# Mutating a nanobody against a cyclic nucleotide-binding domain-containing protein

The target was a cyclic nucleotide-binding domain-containing protein from Actinomycetota.

Target sequence: MTIDDLRALPLFADVSDAGLERLAECVAELERDPGQVIALPGDPGSGMFVIREGTVSVELRGDAPIELEDGNFFGELALLTPQATRIGRVRAATKVRLLSIPREDALALVESEPSVALKMLKEIARRFAGVPLDT

Starting nanobody, numbered sequentially rather than by an antibody scheme: EVQLVESGGGLVQPGRSLTLSCAASGFTFSKYVMGWYRQAPGKQRELVAAIGSEVTYYADSVKGRFTISRDNAKNSIYLQMNSLRPEDTALYYCARLRIYLEYLIPDYWGQGTQVTVSS

Predicted complex (target, then binder):
Amino acid sequence: MTIDDLRALPLFADVSDAGLERLAECVAELERDPGQVIALPGDPGSGMFVIREGTVSVELRGDAPIELEDGNFFGELALLTPQATRIGRVRAATKVRLLSIPREDALALVESEPSVALKMLKEIARRFAGVPLDT
Amino acid sequence: EVQLVESGGGLVQPGRSLTLSCAASGFTFSKYVMGWYRQAPGKQRELVAAIGSEVTYYADSVKGRFTISRDNAKNSIYLQMNSLRPEDTALYYCARLRIYLEYLIPDYWGQGTQVTVSS
């Protein structure tokens, strides 16, 4: 994974050169075919995912899954909120390419890179402003 | 002014049953996911079961033994606990929950009701 590939992702577009070098050393690349599970209910929060390519489906509500597309992220709440419980499933809706960032490195990135923290905050706020049945 | 009041805890023998109740007030009950957490001594508080309009969840440790239900007319949820084991001993909390993607997040808690399973 090159620094240029990382910088092309919206979440990392304004990360410092040093931050991108550290990120390139810790990310793992994952691929999933359509229908494959990425995260299961009860999984321990081992890190966060960034969608490089494709669409994932967040399956918590029975007939109303939420889709996240390339450039977006998920799994961040387990890093930030110890009482959050993953009860939904995250599944590939298309073929997906993901970046996996280990918990410790994701927390360090958020703490050291204000651009990442701000972009995550804006997206988290947007997700809460969308009013599902159980708000 | 959100209030969650648990009841129904007690001392029971292994293999027996117990029903917990939680009465809620101060919010539009039908719009929220509700859940039961438990905290054993020296352990982290864990989600046991949750119920919403299109959501039902059970922790693996209680599947098949515990059943959560809700009555929107009474603003209440219940936890039917069957085949109780000593490891179910804990302080049980009612919680109001919010959905965030694949997660549930508690935002209000009751004071808890103690369940002790002992011979």

All structures and binding outcomes here were predicted, and none was checked by experiment.

## 1. Y32N/L104H

Y32N/L104H was likely very detrimental to binding, relative to the starting design. Binder Y32 in CDR1 had only grazed target D134, while L104 in CDR3 had made a backbone hydrogen bond with target T85 and rested against I87. The mutant could not be placed reliably on the target, so neither mutation could be singled out. The starting sequence remained the working design.

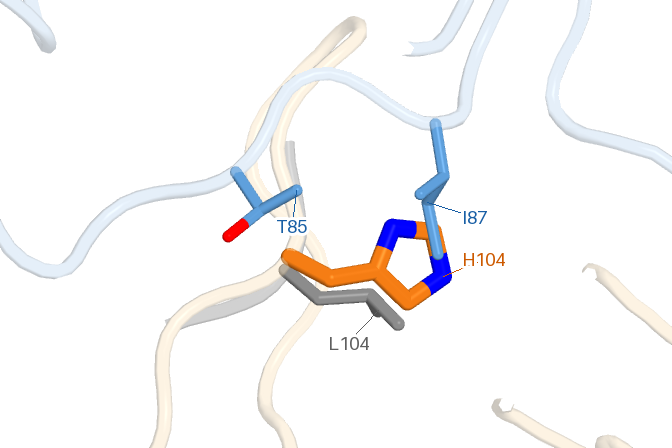
L104H beside target T85 and I87, with the old side chain in gray, the new one in orange and target residues in blue. Throughout, dashed lines are the polar contacts of just the one model drawn; a bond that most other predictions lack is treated as absent in the text.

## 2. Y57I

Y57I on the binder sent predicted binding down against the working design. This CDR2 position touched target I87 with either side chain, so the contacts did not explain the loss. The broad tyrosine ring may have covered that loop better than isoleucine could. Y57 stayed.

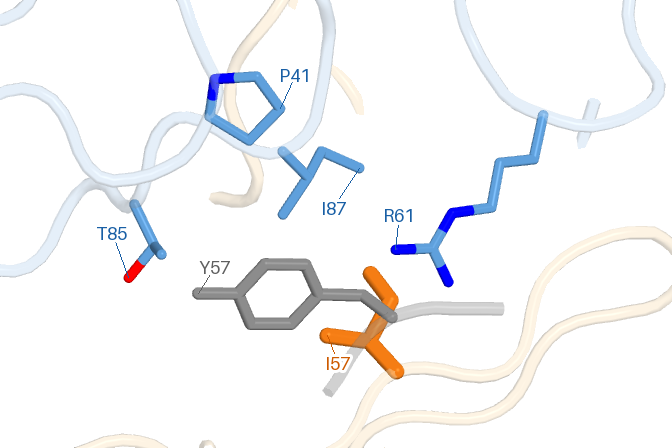
Y57I with target P41, R61, T85 and I87.

## 3. L101W

The predicted affinity conferred by L101W roughly equalled that of the working design. In CDR3, tryptophan kept leucine's contacts with target I66 and R127 and also reached L68. Binder E102 gained target V58, but binder I99 lost L60 and Y100 stopped packing against E76 on the target. The site appeared to accept a larger hydrophobic residue without net benefit, and L101 was retained.

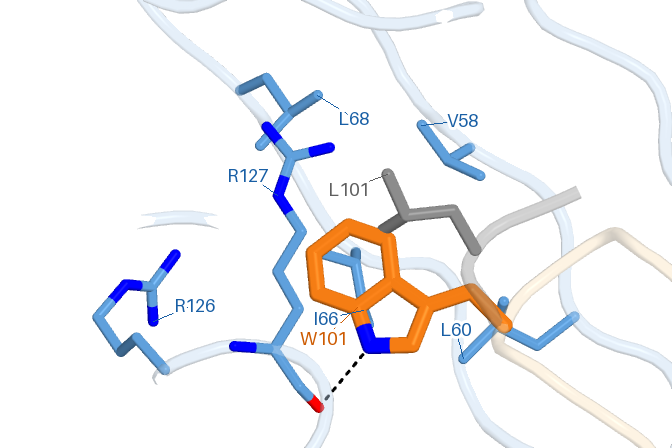
L101W among target V58, L60, I66, L68, R126 and R127.

## 4. Y57R/Y100F

In the Y57R/Y100F mutant, modelled binding was far weaker than in the working design. Binder Y57 had lain against target I87, and Y100 had hydrogen-bonded to target E76 and R127 while contacting L77, I124 and F128. The mutations put a charge at a hydrophobic contact and removed a hydroxyl. No dependable complex emerged to show which mattered, and both were dropped.

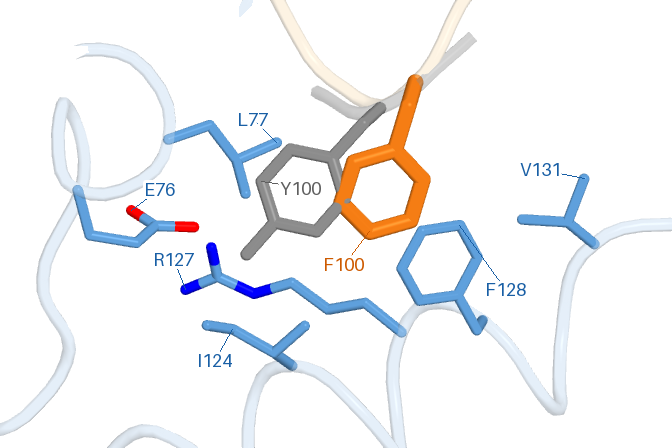
Y100F with target E76, L77, I124, R127, F128 and V131.

## 5. Y100V

With Y100V, binding was expected to stay about level with the working design. Valine gave up the hydrogen bonds to target E76 and R127 and kept only the contact with F128. The tyrosine's extensive contacts therefore seemed to add little overall, which pointed tentatively to Y57R as the problem in the previous mutant. Y100V was not adopted.

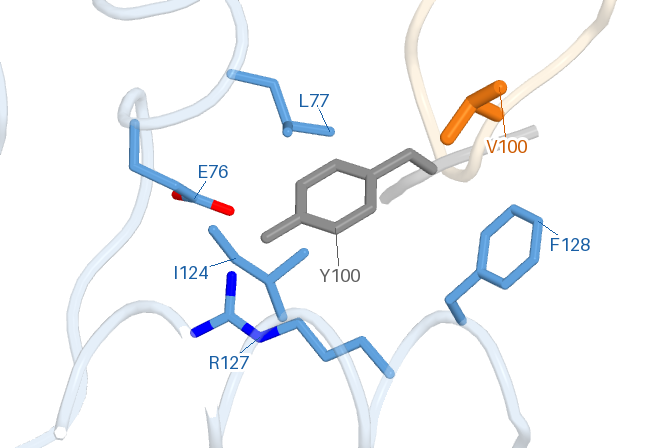
Y100V with target E76, L77, I124, R127 and F128.

## 6. I99L/E102M

I99L/E102M was likely detrimental to binding, relative to the working design. Binder L99 kept target L60 but lost R61. M102 preserved the backbone hydrogen bonds to target I87 and G88 and reached V58 and F74, but forfeited glutamate's salt bridge with R86. The added hydrophobic contact may not have repaid the loss of a polar group, though the two mutations were not separated. The pair was discarded.

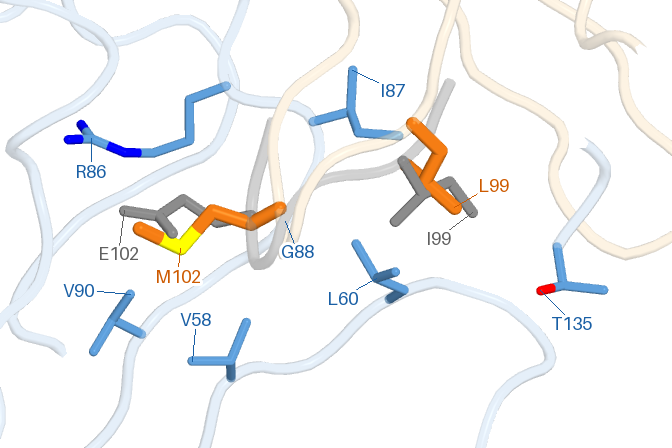
E102M and I99L with target V58, L60, R86, I87, G88, V90 and T135.

## 7. V55L/P106Y

V55L/P106Y on the binder moved predicted binding up against the working design. In CDR2, V55 had only skimmed target L60, R61 and I87, whereas the longer leucine settled against I87. In CDR3, Y106 kept proline's contact with target Q83 and added backbone hydrogen bonding to it, plausibly helped by the amide hydrogen that proline lacks. Either mutation could have supplied the gain, and both entered the working design.

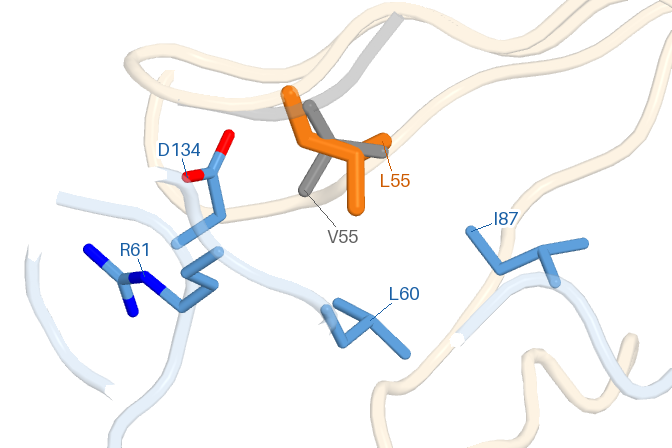
V55L with target L60, R61, I87 and D134.

## 8. E54R/Y106P

The computed affinity conferred by E54R/Y106P about matched that of the working design. Binder E54 had sat near the similarly charged target D63, and arginine turned that pairing into a salt bridge. Restoring proline at binder position 106 removed the hydrogen bonds to target Q83. A gain and a loss may have cancelled, and the working design was unchanged.

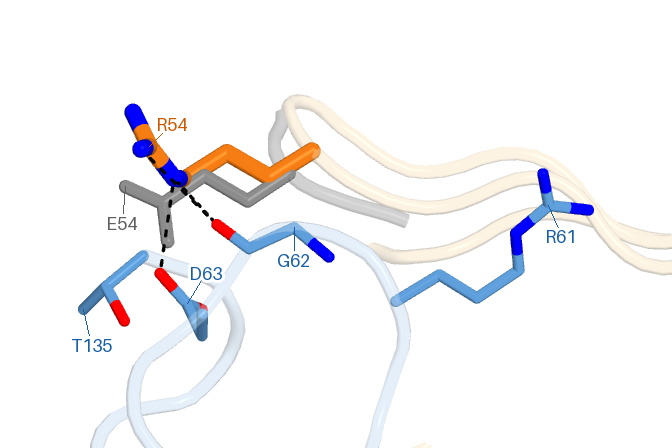
E54R with target R61, G62, D63 and T135.

## 9. L104H

In the L104H mutant, predicted binding was far weaker than in the working design. Leucine had covered target I87 while its backbone paired with T85, and histidine left no trustworthy binding mode. A polar ring probably suited this spot poorly. The mutation was rejected, and it could by itself have accounted for the result of the first mutant.

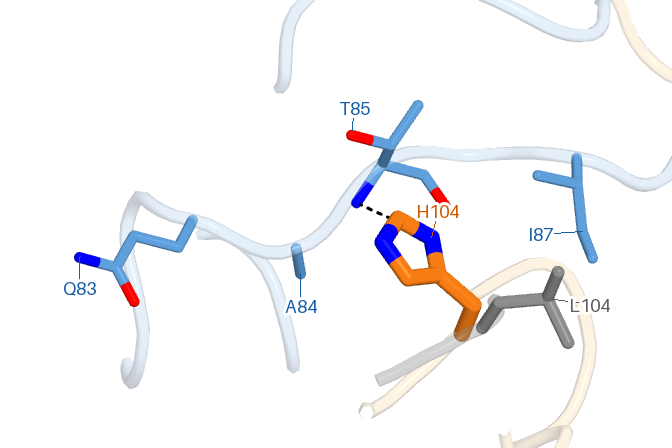
L104H with target Q83, A84, T85 and I87.

## 10. I99L/L104V

With I99L/L104V, binding was expected to increase relative to the working design. Binder V104 retained the backbone bond to target T85 and the contact with I87, while L99 kept target L60 and let go of R61 and V131. These contacts did not explain the improvement, though valine's preference for an extended backbone may have helped. Both mutations were carried forward.

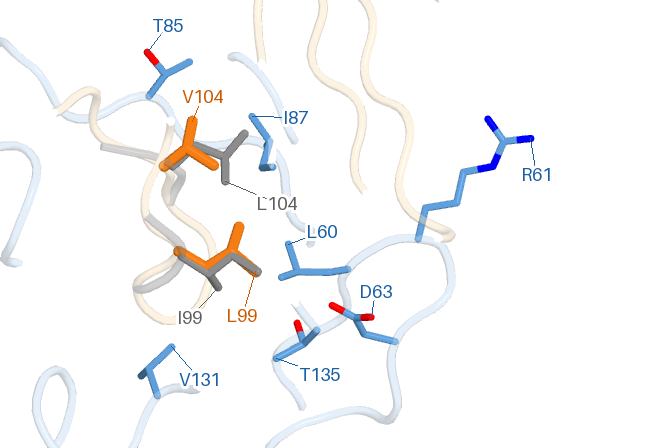
L104V and I99L with target L60, R61, D63, T85, I87, V131 and T135.

## 11. E54R/Y106P

E54R/Y106P, applied to the updated working design, was likely beneficial for binding. Binder position 54 touched target G62 before and after, and position 106 likewise stayed against target Q83. Nearby, binder L55 gained target D63, and binder T56 formed a backbone hydrogen bond with target R61.

In this background Y106 had already lost its hydrogen bonds to target Q83, so proline may have cost less than in mutant 8. Both mutations joined the working design.

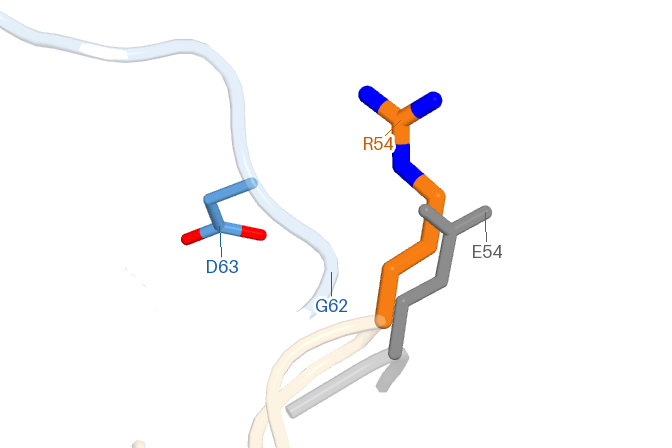
E54R with target G62 and D63.

## 12. V104T/P106L

V104T/P106L on the binder brought predicted binding down against the working design. Threonine kept valine's interactions with target T85 and I87, and L106 exchanged packing against target Q83 for a backbone hydrogen bond. A hydroxyl beside hydrophobic I87 or the loss of proline's rigidity could have been responsible. Neither mutation was kept.

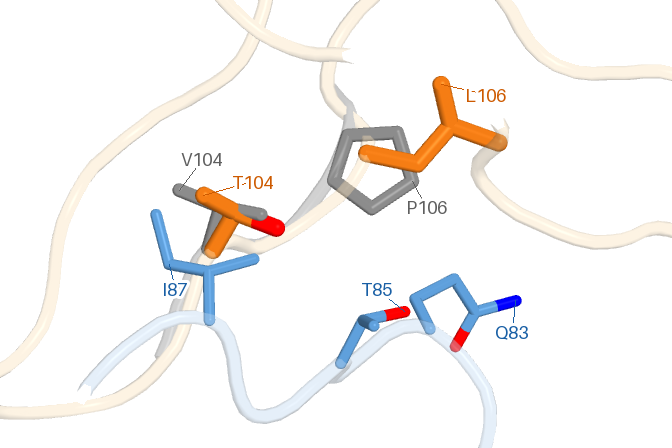
V104T and P106L with target Q83, T85 and I87.

## 13. E102M/V104L

The predicted affinity conferred by E102M/V104L trailed far behind that of the working design. Methionine again traded the salt bridge with target R86 for contacts with V58 and F74, while L104 made the same contacts as valine. In CDR2, binder L55 lost target L60 and D63, and T56 lost its backbone bond to target R61. Both mutants containing E102M had now fared poorly, which cast suspicion on it without isolating it. The pair was dropped.

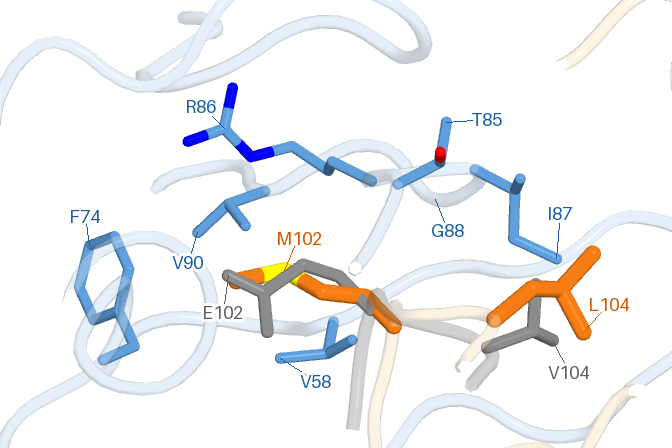
E102M and V104L with target V58, F74, T85, R86, I87, G88 and V90.

## 14. Y100N

In the Y100N mutant, modelled binding was stronger than in the working design. Asparagine surrendered the hydrogen bonds to target E76 and R127, stayed against L77 and F128, and bonded to the backbone of I124. Its short amide seemed to suit this helix, offering a bond that neither tyrosine nor valine had made. The gain came even though binder E102 lost its salt bridge with target R86 and now lay near target E76. Y100N was adopted.

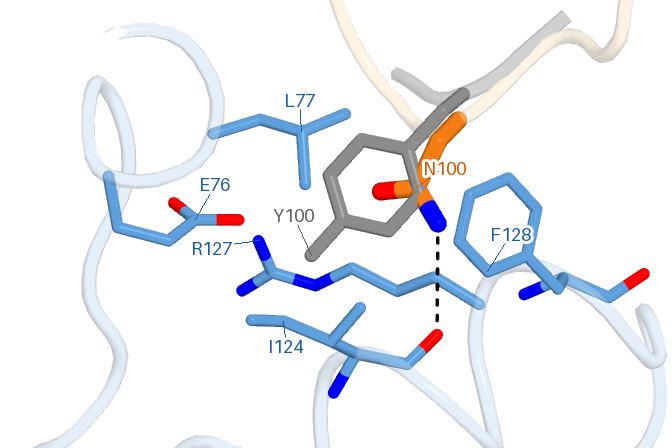
Y100N with target E76, L77, I124, R127 and F128.

## 15. R98F/E102Q

With R98F/E102Q, binding was expected to decrease relative to the working design. Binder position 98 contacted target F128 either way. Q102 kept the backbone bonds to target I87 and G88 and removed the like-charge pairing with E76, but both it and binder Y103 lost hydrogen bonds to the backbone of target G75. Those losses may have outweighed the relief, although R98F could also have contributed. Neither was retained.

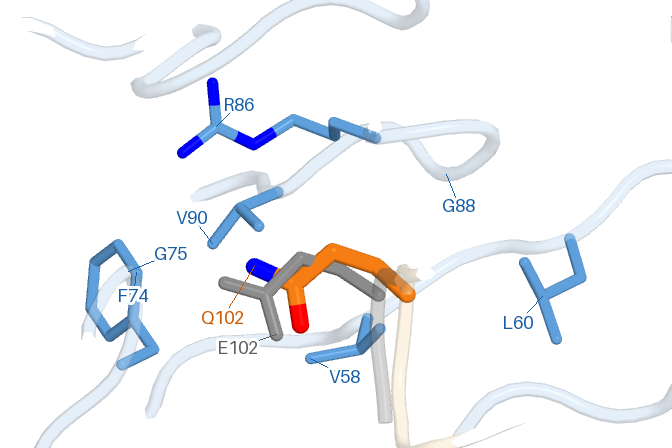
E102Q with target V58, L60, F74, G75, R86, G88 and V90.

## 16. N100S/Y103A

N100S/Y103A was likely very detrimental to binding, relative to the working design. Binder N100 had bonded to target I124. Y103 had nestled among target G75, L77, A78, A84, T85 and R86, hydrogen-bonding to G75 and R86. The mutant gave no convincing complex and was rejected. Since position 100 had tolerated other small residues, removal of the Y103 ring was the more probable cause.

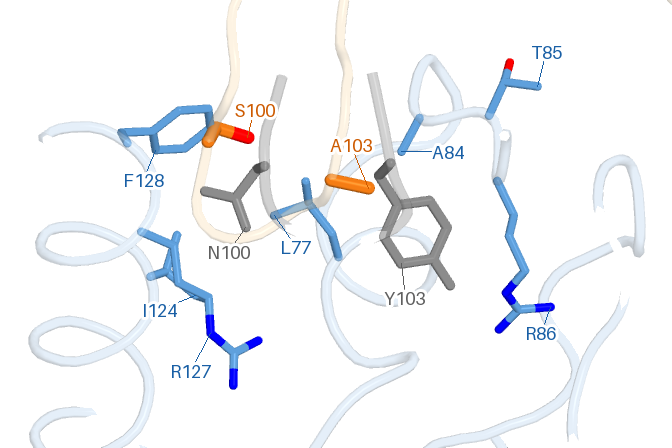
Y103A and N100S, laid onto the earlier design's pose, with target L77, A84, T85, R86, I124, R127 and F128.

## 17. N100Y/L101G

N100Y/L101G on the binder drove predicted binding sharply down against the working design. Binder L101 had lain against target V58, I66, L68 and R127, a patch that glycine hardly reached. Y100 recovered its hydrogen bond to target E76, and binder E102 its salt bridge with target R86. Undoing Y100N presumably cost something, and stripping the leucine side chain probably deepened the loss. Both mutations were discarded.

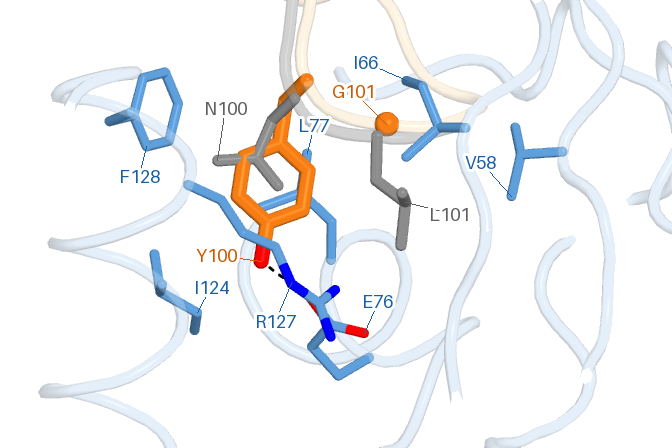
N100Y and L101G with target V58, I66, E76, L77, I124, R127 and F128.

## 18. T56P/R98N

The computed affinity conferred by T56P/R98N fell far short of that of the working design. Binder T56 had held target R61 through backbone pairing and further hydrogen bonding. Proline kept a bond to R61 but lost the pairing, and neighbouring L55 shifted off target L60 and I87. Binder N98 still touched target F128, as arginine had. Distortion of CDR2 by proline was a plausible but unisolated cause, and neither mutation was kept.

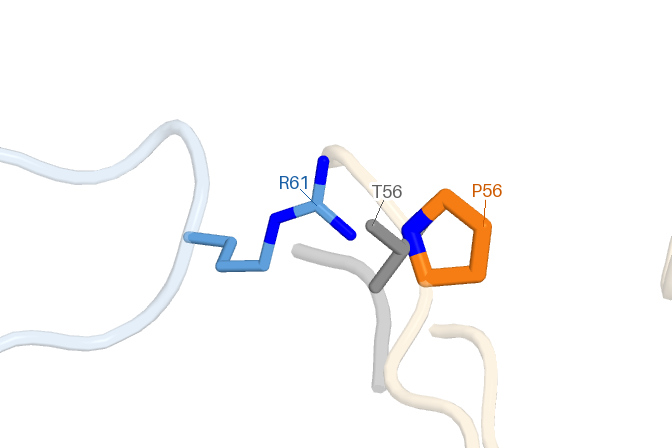
T56P with target R61.

## The final design and what the target wanted

The best design was mutant 14, which carried E54R/V55L/I99L/Y100N/L104V. It was predicted to bind far better than the start, with a confidently modelled interface.

Final sequence: EVQLVESGGGLVQPGRSLTLSCAASGFTFSKYVMGWYRQAPGKQRELVAAIGSRLTYYADSVKGRFTISRDNAKNSIYLQMNSLRPEDTALYYCARLRLNLEYVIPDYWGQGTQVTVSS

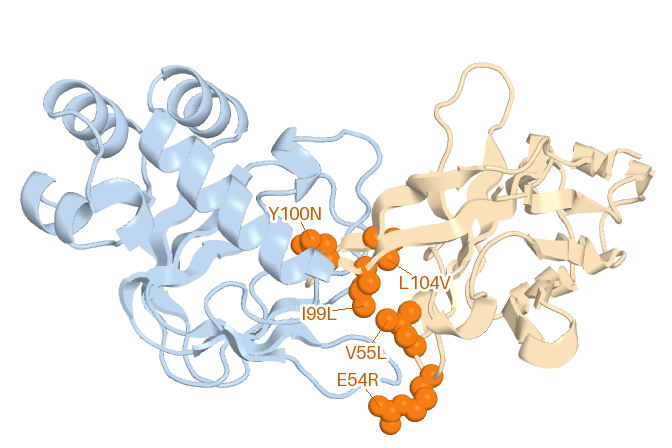
The whole final complex, with the target in pale blue, the binder in pale orange and side chains that differ from the start as orange spheres.

The predictions favored an interface carried by binder CDR3 positions 100 to 104. Position 100 did best with a short amide that reached the backbone of target I124. Position 101 called for a substantial hydrophobic side chain against target V58, I66 and L68, and leucine was enough. Glutamate was preferred at 102, where the backbone paired with target I87 and G88, and tyrosine at 103, between target G75 and R86. Position 104 suited a compact aliphatic residue over target I87.

Binder CDR2 gave support, with L55 and Y57 against target I87, T56 paired with target R61, and R54 forming a salt bridge with target D63 in the final model. R54, L55, L99 and V104 each arrived with another mutation, so their individual worth remained uncertain.

The predictions argued directly against histidine at binder position 104 and isoleucine at 57. On the weaker evidence of double mutants, they also disfavored shrinking L101 or Y103, replacing E102 with methionine or glutamine, and placing proline at 56 or arginine at 57. Extra contacts alone were a poor guide, since tryptophan at 101 reached further without benefit and asparagine at 100 outdid the much larger tyrosine.